# Nanobody mutations against a Lachnospiraceae resolvase domain

The target is the N-terminal domain of a Lachnospiraceae resolvase.

Target sequence: MEQKIFRMNNEQQVEGKETRVPKGQGVIFIKTRMSDNKIHDLVSEMKAVAEETNVDVVDVIVDEFASHDIDRDDISRLSEWMENSRVGIIFVKSITDITDDDEDLEKFIERAMYFDMIIVDFTNHVIIAPYVPEGDVE

Starting nanobody binder, numbered sequentially along the chain: DVQLQASGGGSVQAGGSLRLSCVASQNGPPPILMGWYRQVPGSQRERVALIIAKVTNYAGSVEGRFTISRDNAKNSIYLQMNNLKPEDSAVYYCRADTDGVYWGQGTQVTVSS

Predicted starting complex, target first:
């Protein structure tokens, strides 16, 4: 899969394509060791929330392994969605499921904000959204 | 494009209540995220409350006193502000995220002792 890292950096400079915030598409990311039935129930609930906002869930990533390394395959898959500007929103079970290292988590969030992602922590009711640059937008 | 119209600001005494409204006018799908921010002169806008579907999020300083709600049929959000304090005085801006981030013009809230 190709890397398209800087399309959002050009602030609408792209050829009229919809590269700003991919409206209506999102990814679910869950790190858990819950039973298959509980995983299915949680995913169904998260999809219902997405549907209520007209967000199509295009991938569901379930990480059942012990590693919290930020470079693990499931995070790379999530990062690929984000960096290709194919989605505008990430639903997580918990933000700390991304990684348990505070510095790496902060860097992940900064990168997500660079790509204009919204992150929704379903369990803790946390919403992280890109801050529009300093100064008022009129 | 999305136009946001905020209203409901005003002056009240400490302990009082106000209800802010924000209506999104648009030719397209409803916003994914809406919310309220506030700003005092010389400071950055700070998050007050956000809403996506039924998921809500509040700044710690307003939790338990403020309630955000959303009426999707009217593309509107509201902020019920109870037990207001002088430190809640600010210009309140609504925000909506669709294909971009859009802001309303703001409405002034002034809380006097």
């Amino acid at each position: 899969m190709e890397q398209k890292i800087f399309r959002m950096n050009n602030e609408q400079q792209v050829e009229g394509k919809e590269t700003r915030v991919p409206k209506g598409q999102g990814v679910i990311f869950i790190k858990t060791r819950m039973s298959d039935n509980k995983i299915h129930d949680l995913v169904s609930e998260m999809k219902a929330v997405a549907e209520e906002t007209n967000v199509d869930v295009v991938d569901v990533i379930v990480d059942e392994f012990a590693s919290h390394d930020i470079d693990r395959d499931d995070i790379s898959r999530l990062s690929e969605w984000m960096e290709n500007s194919r989605v505008g929103i990430i639903f997580v079970k918990s933000i700390t499921d991304i990684t348990d290292d505070d510095e790496d988590l902060e860097k992940f969030i900064e990168r997500a904000m660079y790509f204009d992602m919204i992150i929704v922590d379903f369990t803790n009711h946390v919403i992280i959204a890109p801050y529009v640059p300093e100064g008022d937008v009129e | 494009d999305v136009q946001l119209q905020a209203s409901g600001g005003g002056s009240v005494q400490a302990g009082g209540s106000l209800r802010l409204s924000c209506v999104a006018s648009q030719n397209g799908p409803p916003p994914i995220l809406m919310g309220w921010y506030r700003q005092v002169p010389g400071s950055q806008r700070e998050r007050v409350a956000l809403i996506i579907a039924k998921v809500t999020n509040y700044a710690g300083s307003v939790e338990g006193r403020f309630t955000i709600s959303r009426d999707n049929a009217k593309n509107s959000i509201y902020l019920q502000m109870n037990n207001l304090k002088p430190e809640d005085s600010a210009v309140y801006y609504c925000r909506a995220d669709t294909d971009g981030v859009y802001w309303g013009q703001g409405t002034q809230v002034t809380v006097s002792s």

All structures and binding changes described here are computational predictions, not experimental observations.

## Design 1

Once I to V at position 52 is introduced, the nanobody becomes a tighter predicted binder. This CDR2 residue keeps its contact with target I127 and exchanges target T53 for V120. The shorter side chain may fit better against these two hydrophobic strand residues. The variant becomes the current lead.

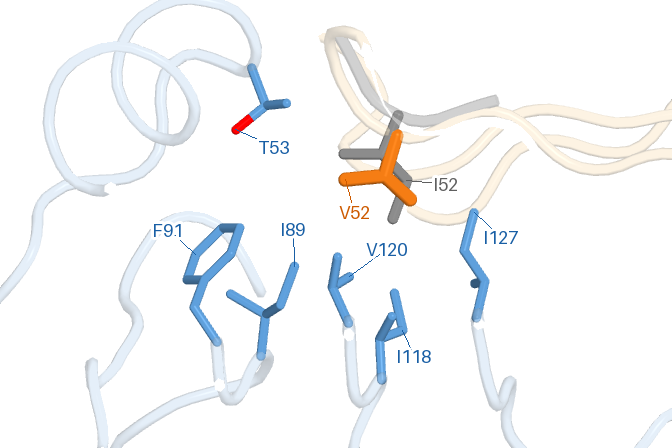
I to V at position 52 near target T53, V120 and I127, with the old side chain gray, the new one orange and target residues blue. In every panel, a dashed line is a polar contact in that particular model; the text follows the consensus of the predictions, so the two can differ.

## Design 2

The predicted binding call for L to Y at position 50 with V to I at position 101 is essentially no change. In CDR2, Y50 retains the contact with target I127 and adds A129. In CDR3, V101 has no stable partner, and I101 only grazes target P130. The added bulk brings no evident benefit, and neither mutation is kept.

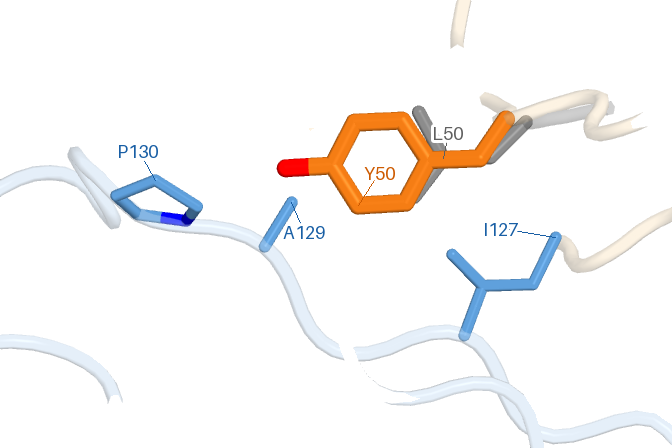
L to Y at position 50 near target I127, A129 and P130.

## Design 3

Modelled engagement of the target by the variant with L to F at position 50 and K to S at position 54 stays about the same. Binder F50, like Y50, reaches target A129 as well as I127. In CDR2, S54 gives up the lysine's salt bridge to target E52 and only brushes that helix, and the binder shifts position. The two effects could be small or could cancel. The current lead stands.

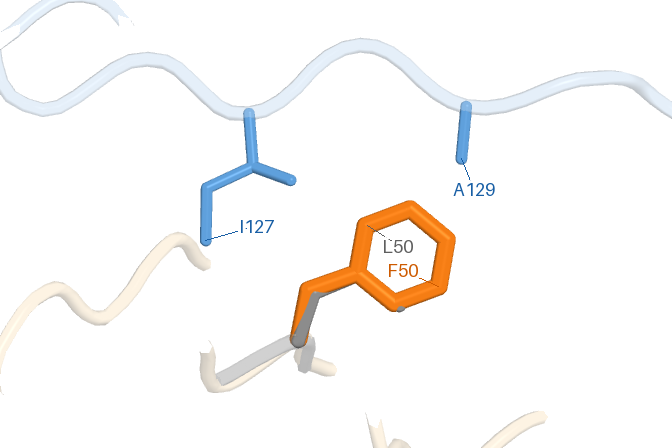
L to F at position 50 near target I127 and A129.

## Design 4

The variant with R to L at position 95 is predicted to bind the target worse. In CDR3, R95 donates a hydrogen bond to the backbone of target P130, which leucine cannot do. L95 instead rests against target Y131, as do binder L33 and D97, the latter also forming a hydrogen bond with it. These contacts apparently fail to replace the backbone bond, so R95 stays.

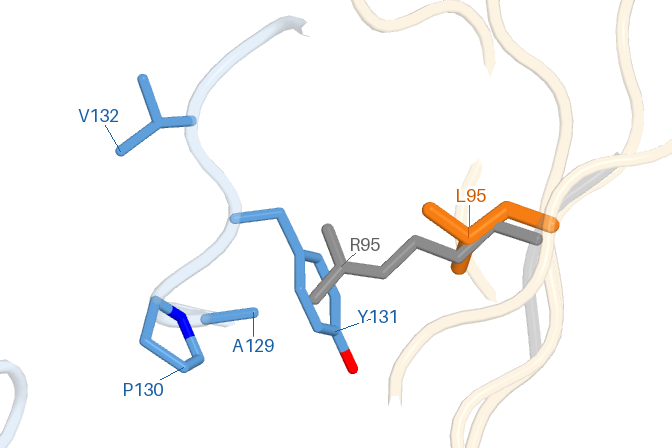
R to L at position 95 near target P130 and Y131.

## Design 5

For L to F at position 33, the computed verdict is a large loss. In CDR1, L33 lies against target I118, whereas the variant has no reliably predicted binding arrangement. A rigid aromatic ring may be too large for this site. The mutation is dropped.

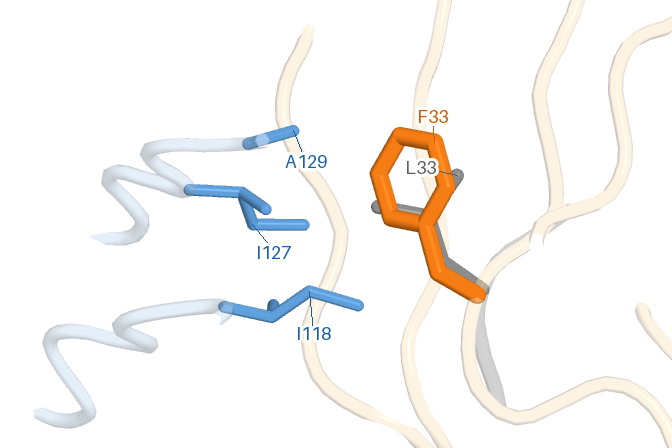
L to F at position 33 near target I118, I127 and A129.

## Design 6

Once K to V at position 54 is introduced, the nanobody is expected to bind neither appreciably more tightly nor more weakly. Binder V54 loses the salt bridge to target E52 and only lightly touches V49 and E52. The bridge thus seems dispensable, as is common for exposed ion pairs competing with water. The current lead retains K54.

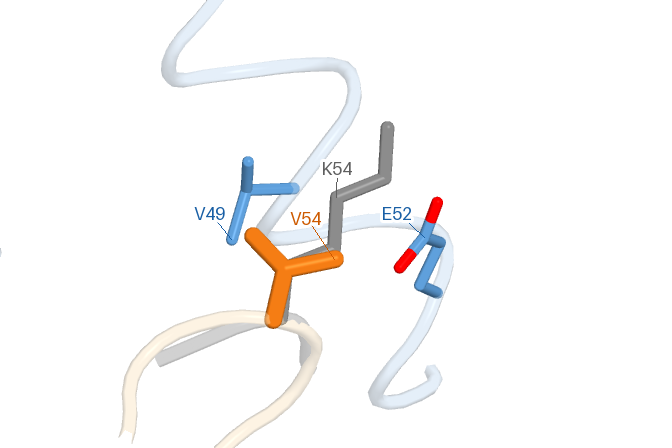
K to V at position 54 near target V49 and E52.

## Design 7

The predicted call for N to L at position 57 with D to N at position 99 is a large loss. In the current lead, N57 in CDR2 hydrogen-bonds to the backbone of target H125 and contacts I127, while D99 in CDR3 has a backbone hydrogen bond with target R20. The variant cannot be placed with confidence. Losing the polar group at 57 is a plausible cause, though this pair does not isolate it. Both mutations are dropped.

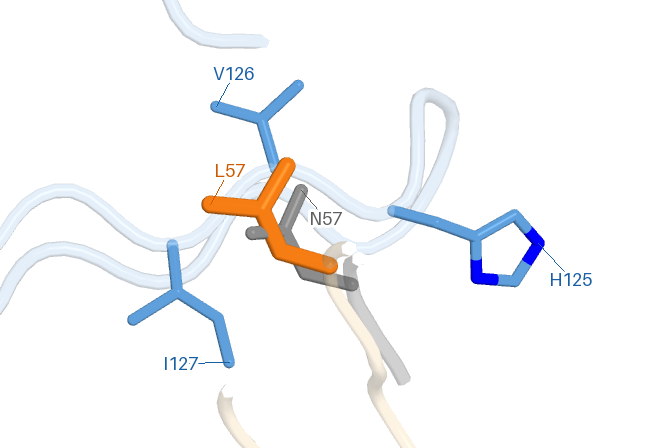
N to L at position 57 near target H125, V126 and I127.

## Design 8

Modelled engagement by the variant with V to N at position 55 and G to Y at position 100 wanes sharply. In CDR2, V55 sits against target V120, H125 and I127, but N55 keeps only V120. In CDR3, Y100 loses the glycine's faint contact with target R20, and the binder moves. An amide probably suits the largely nonpolar patch poorly, although replacing a flexible glycine may also matter. Neither mutation is kept.

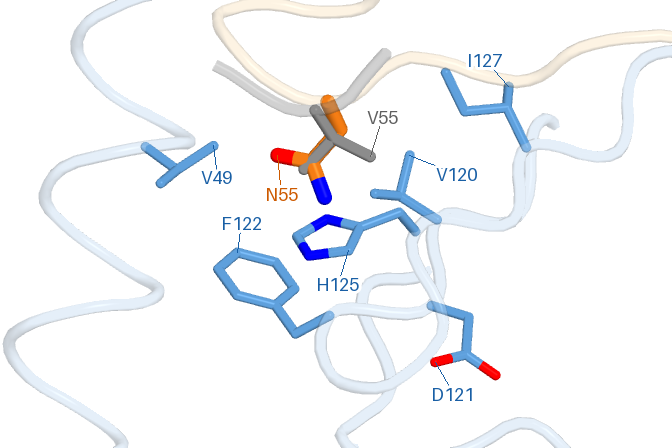
V to N at position 55 near target V120, H125 and I127.

## Design 9

The variant with L to F at position 33 and K to L at position 54 is predicted to bind far worse. It yields no dependable arrangement to compare with the lead's contacts, binder L33 with target I118 and binder K54 with target E52. F33 alone behaves similarly in design 5 and could explain the result. The pair is discarded.

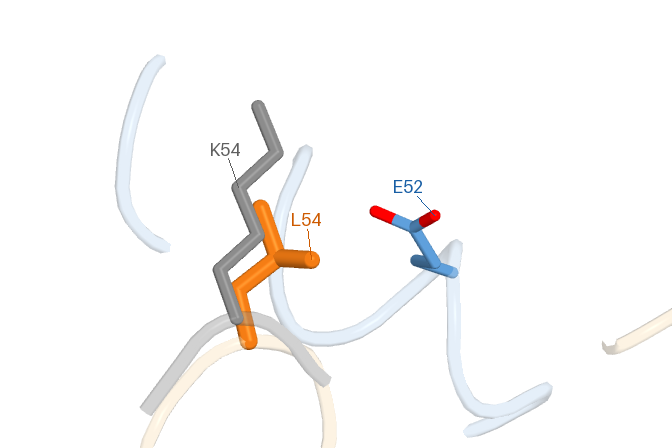
K to L at position 54 near target E52.

## Design 10

For A to E at position 53 with D to E at position 99, the computed verdict is a loss. In CDR2, A53 rests on target V49, whereas E53 lies against target T53 and E52, bringing two negative charges together. Binder E99 loses the backbone hydrogen bond with target R20, only skimming R20 and V21, and the binder shifts. Repulsion may contribute, but the mutations are not separated. Neither is retained.

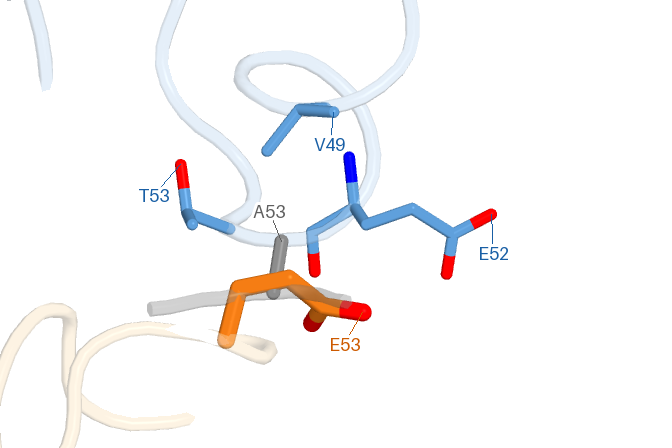
A to E at position 53 near target V49, E52 and T53.

## Design 11

Once R to I at position 95 and D to I at position 97 are introduced, the nanobody becomes a much weaker predicted binder. In the lead's CDR3, R95 bonds to the backbone of target P130, and D97 contacts target I118 and forms a salt bridge with K23. Isoleucine can supply neither polar interaction, which may explain why no credible complex emerges. The current lead stands.

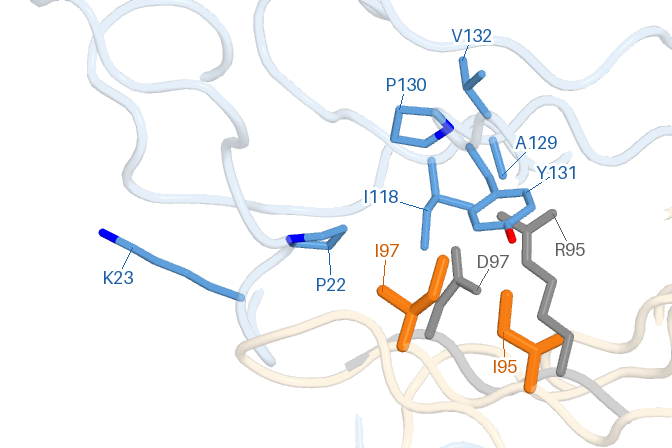
R to I at position 95 and D to I at position 97 near target K23, I118 and P130.

## Design 12

The predicted call for R to V at position 95 with V to I at position 101 is a loss. Binder V95 loses the bond to target P130 and finds no lasting partner. Binder I101 gains contact with target Y131, and binder N72 hydrogen-bonds to the backbone of target E52. Every replacement of R95 accompanies a loss, suggesting that its long, hydrogen-bonding side chain matters. Both mutations are dropped.

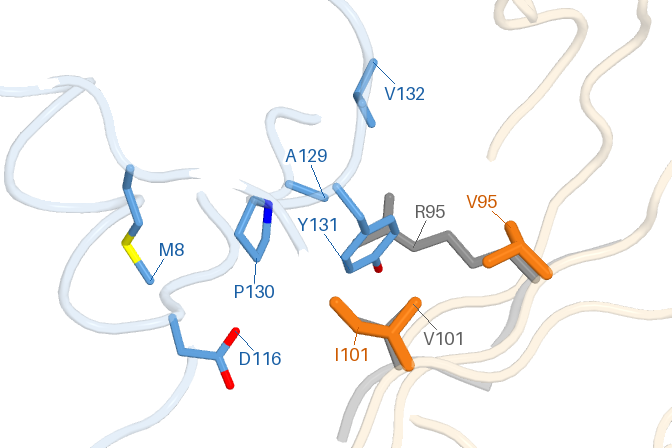
R to V at position 95 and V to I at position 101 near target P130 and Y131.

## Design 13

Modelled engagement by the variant with N to D at position 57 and T to A at position 98 intensifies. Binder D57 moves the backbone hydrogen bond from target H125 to I127 and lies against both V126 and I127. A carboxylate is a good acceptor for a strand's exposed backbone NH. In CDR3, A98 only grazes target K23, as T98 does. The contacts point toward D57, but neither mutation is tested alone. Both join V52 in the current lead.

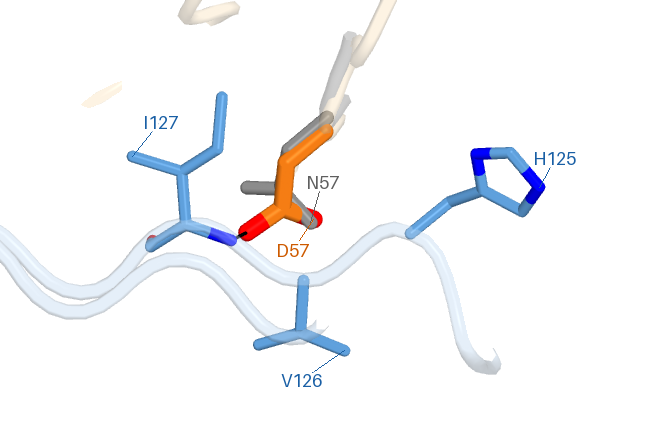
N to D at position 57 near target H125, V126 and I127.

## Design 14

The variant with D to N at position 99 is predicted to bind about equally well. Binder D99 now makes only a marginal contact with target R20, and N99 makes no persistent one. Charge here seems unimportant, which points toward L57 as the problem in design 7, albeit in a different background. D99 stays.

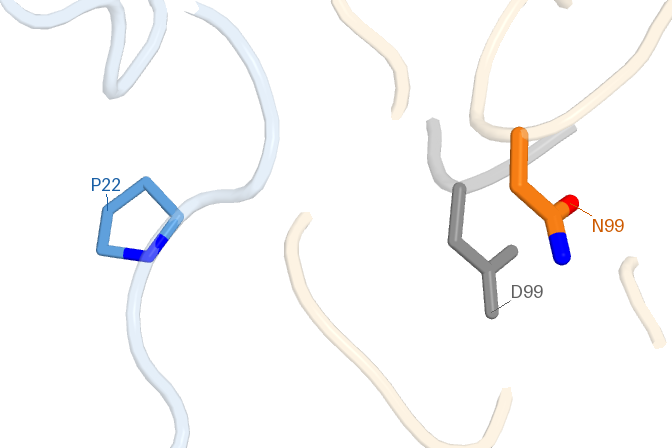
D to N at position 99 near target P22.

## Design 15

For V to L at position 55 with D to Y at position 97, the computed verdict is a large loss. Binder L55 leaves target V120 and I127 for V49 and F122. Binder Y97 keeps target I118, adds D116 and P130, and hydrogen-bonds to the D116 backbone. Binder K54 gains target E52, while binder V101 loses target V132. The new contacts may not repay leaving the V120 and I127 patch, though either mutation could be responsible. Neither is kept.

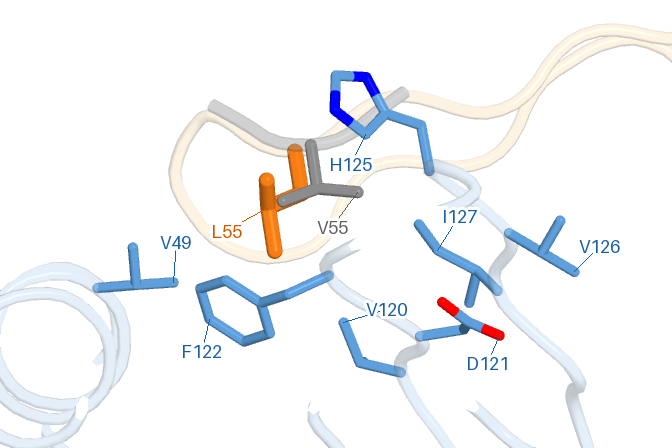
V to L at position 55 near target V49, V120, F122 and I127.

## Design 16

Once L to G at position 33 is introduced, the nanobody becomes a far weaker predicted binder. Without a side chain, binder G33 loses target I118 and has no steady substitute. Together with the phenylalanine result, this suggests a site needing a medium-sized hydrophobic group. L33 is retained.

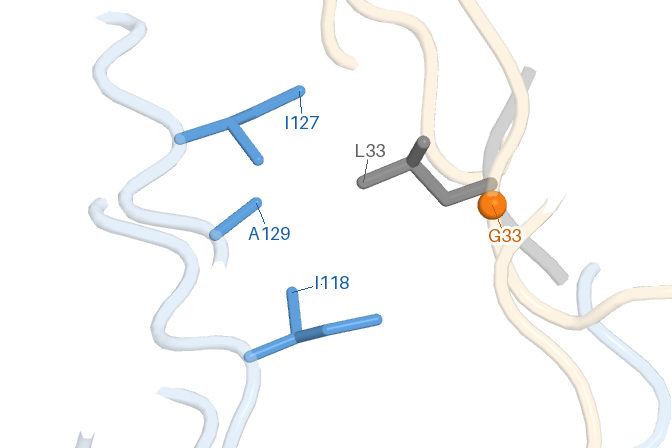
L to G at position 33 near target I118, I127 and A129.

## Design 17

The predicted call for L to V at position 50 with K to M at position 54 is a loss. Both binder positions keep their target partners, I127 and V49 respectively. Elsewhere, binder R45 and R47 gain backbone hydrogen bonds with target Y131 and I127, while binder I32 loses target K23. These contacts do not clearly explain the result. The current lead stands.

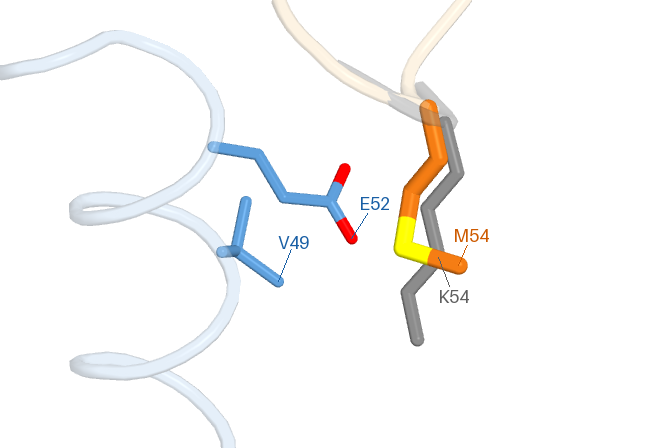
K to M at position 54 near target V49 and E52.

## Design 18

Modelled engagement by the variant with L to M at position 50 and D to L at position 57 wanes steeply. In the lead, both binder residues contact target I127, and D57 also bonds to its backbone. No trustworthy arrangement is found for the variant. As in design 7, leucine at 57 removes a hydrogen-bonding group, a likely but unisolated cause. Both mutations are discarded.

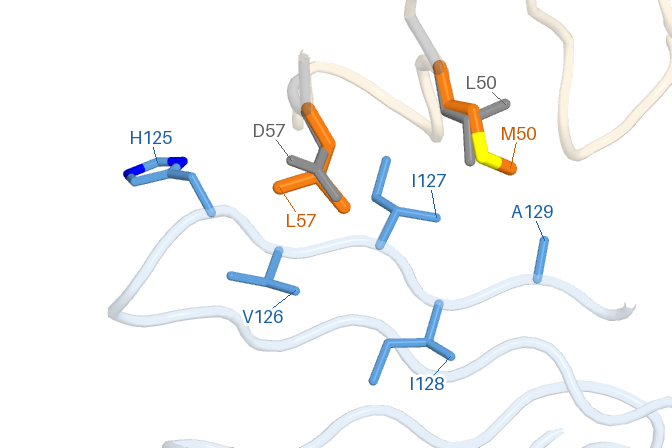
L to M at position 50 and D to L at position 57 near target V126 and I127, with the variant overlaid on the earlier design's pose.

## Final design and target preferences

Design 13 is the best overall, combining I to V at position 52, N to D at position 57 and T to A at position 98. It has a confidently modelled interface and is predicted to bind far better than the starting nanobody.

Final sequence: DVQLQASGGGSVQAGGSLRLSCVASQNGPPPILMGWYRQVPGSQRERVALIVAKVTDYAGSVEGRFTISRDNAKNSIYLQMNNLKPEDSAVYYCRADADGVYWGQGTQVTVSS

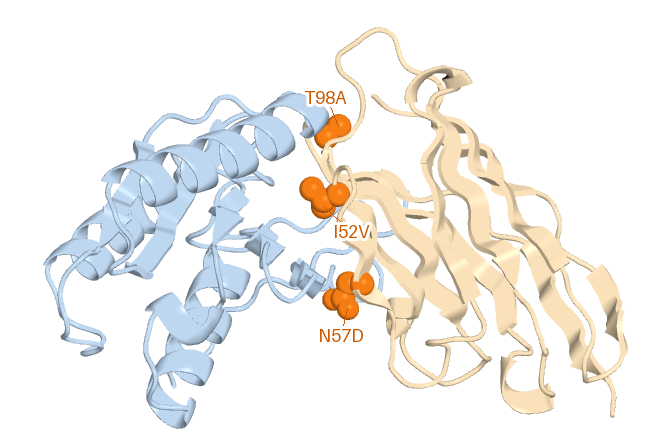
The final complex, with the target pale blue, the binder pale orange and side chains that differ from the start as orange spheres.

The predictions favor closely fitted aliphatic side chains over the target's hydrophobic strands: binder L33 on I118, V52 and V55 on V120 and I127, and L50 on I127. They also favor polar groups that reach the target backbone, with binder D57 bonding to I127 and R95 to P130. Binder positions 54 and 99 appear more tolerant, and aromatic residues at 50 offer no evident advantage.

The predictions argue against phenylalanine or glycine at binder position 33 and against nonpolar replacements at 95. On evidence from paired mutations only, they also disfavor leucine at 57, asparagine or leucine at 55, bulky uncharged residues at 97, and a negative charge at 53 beside target E52.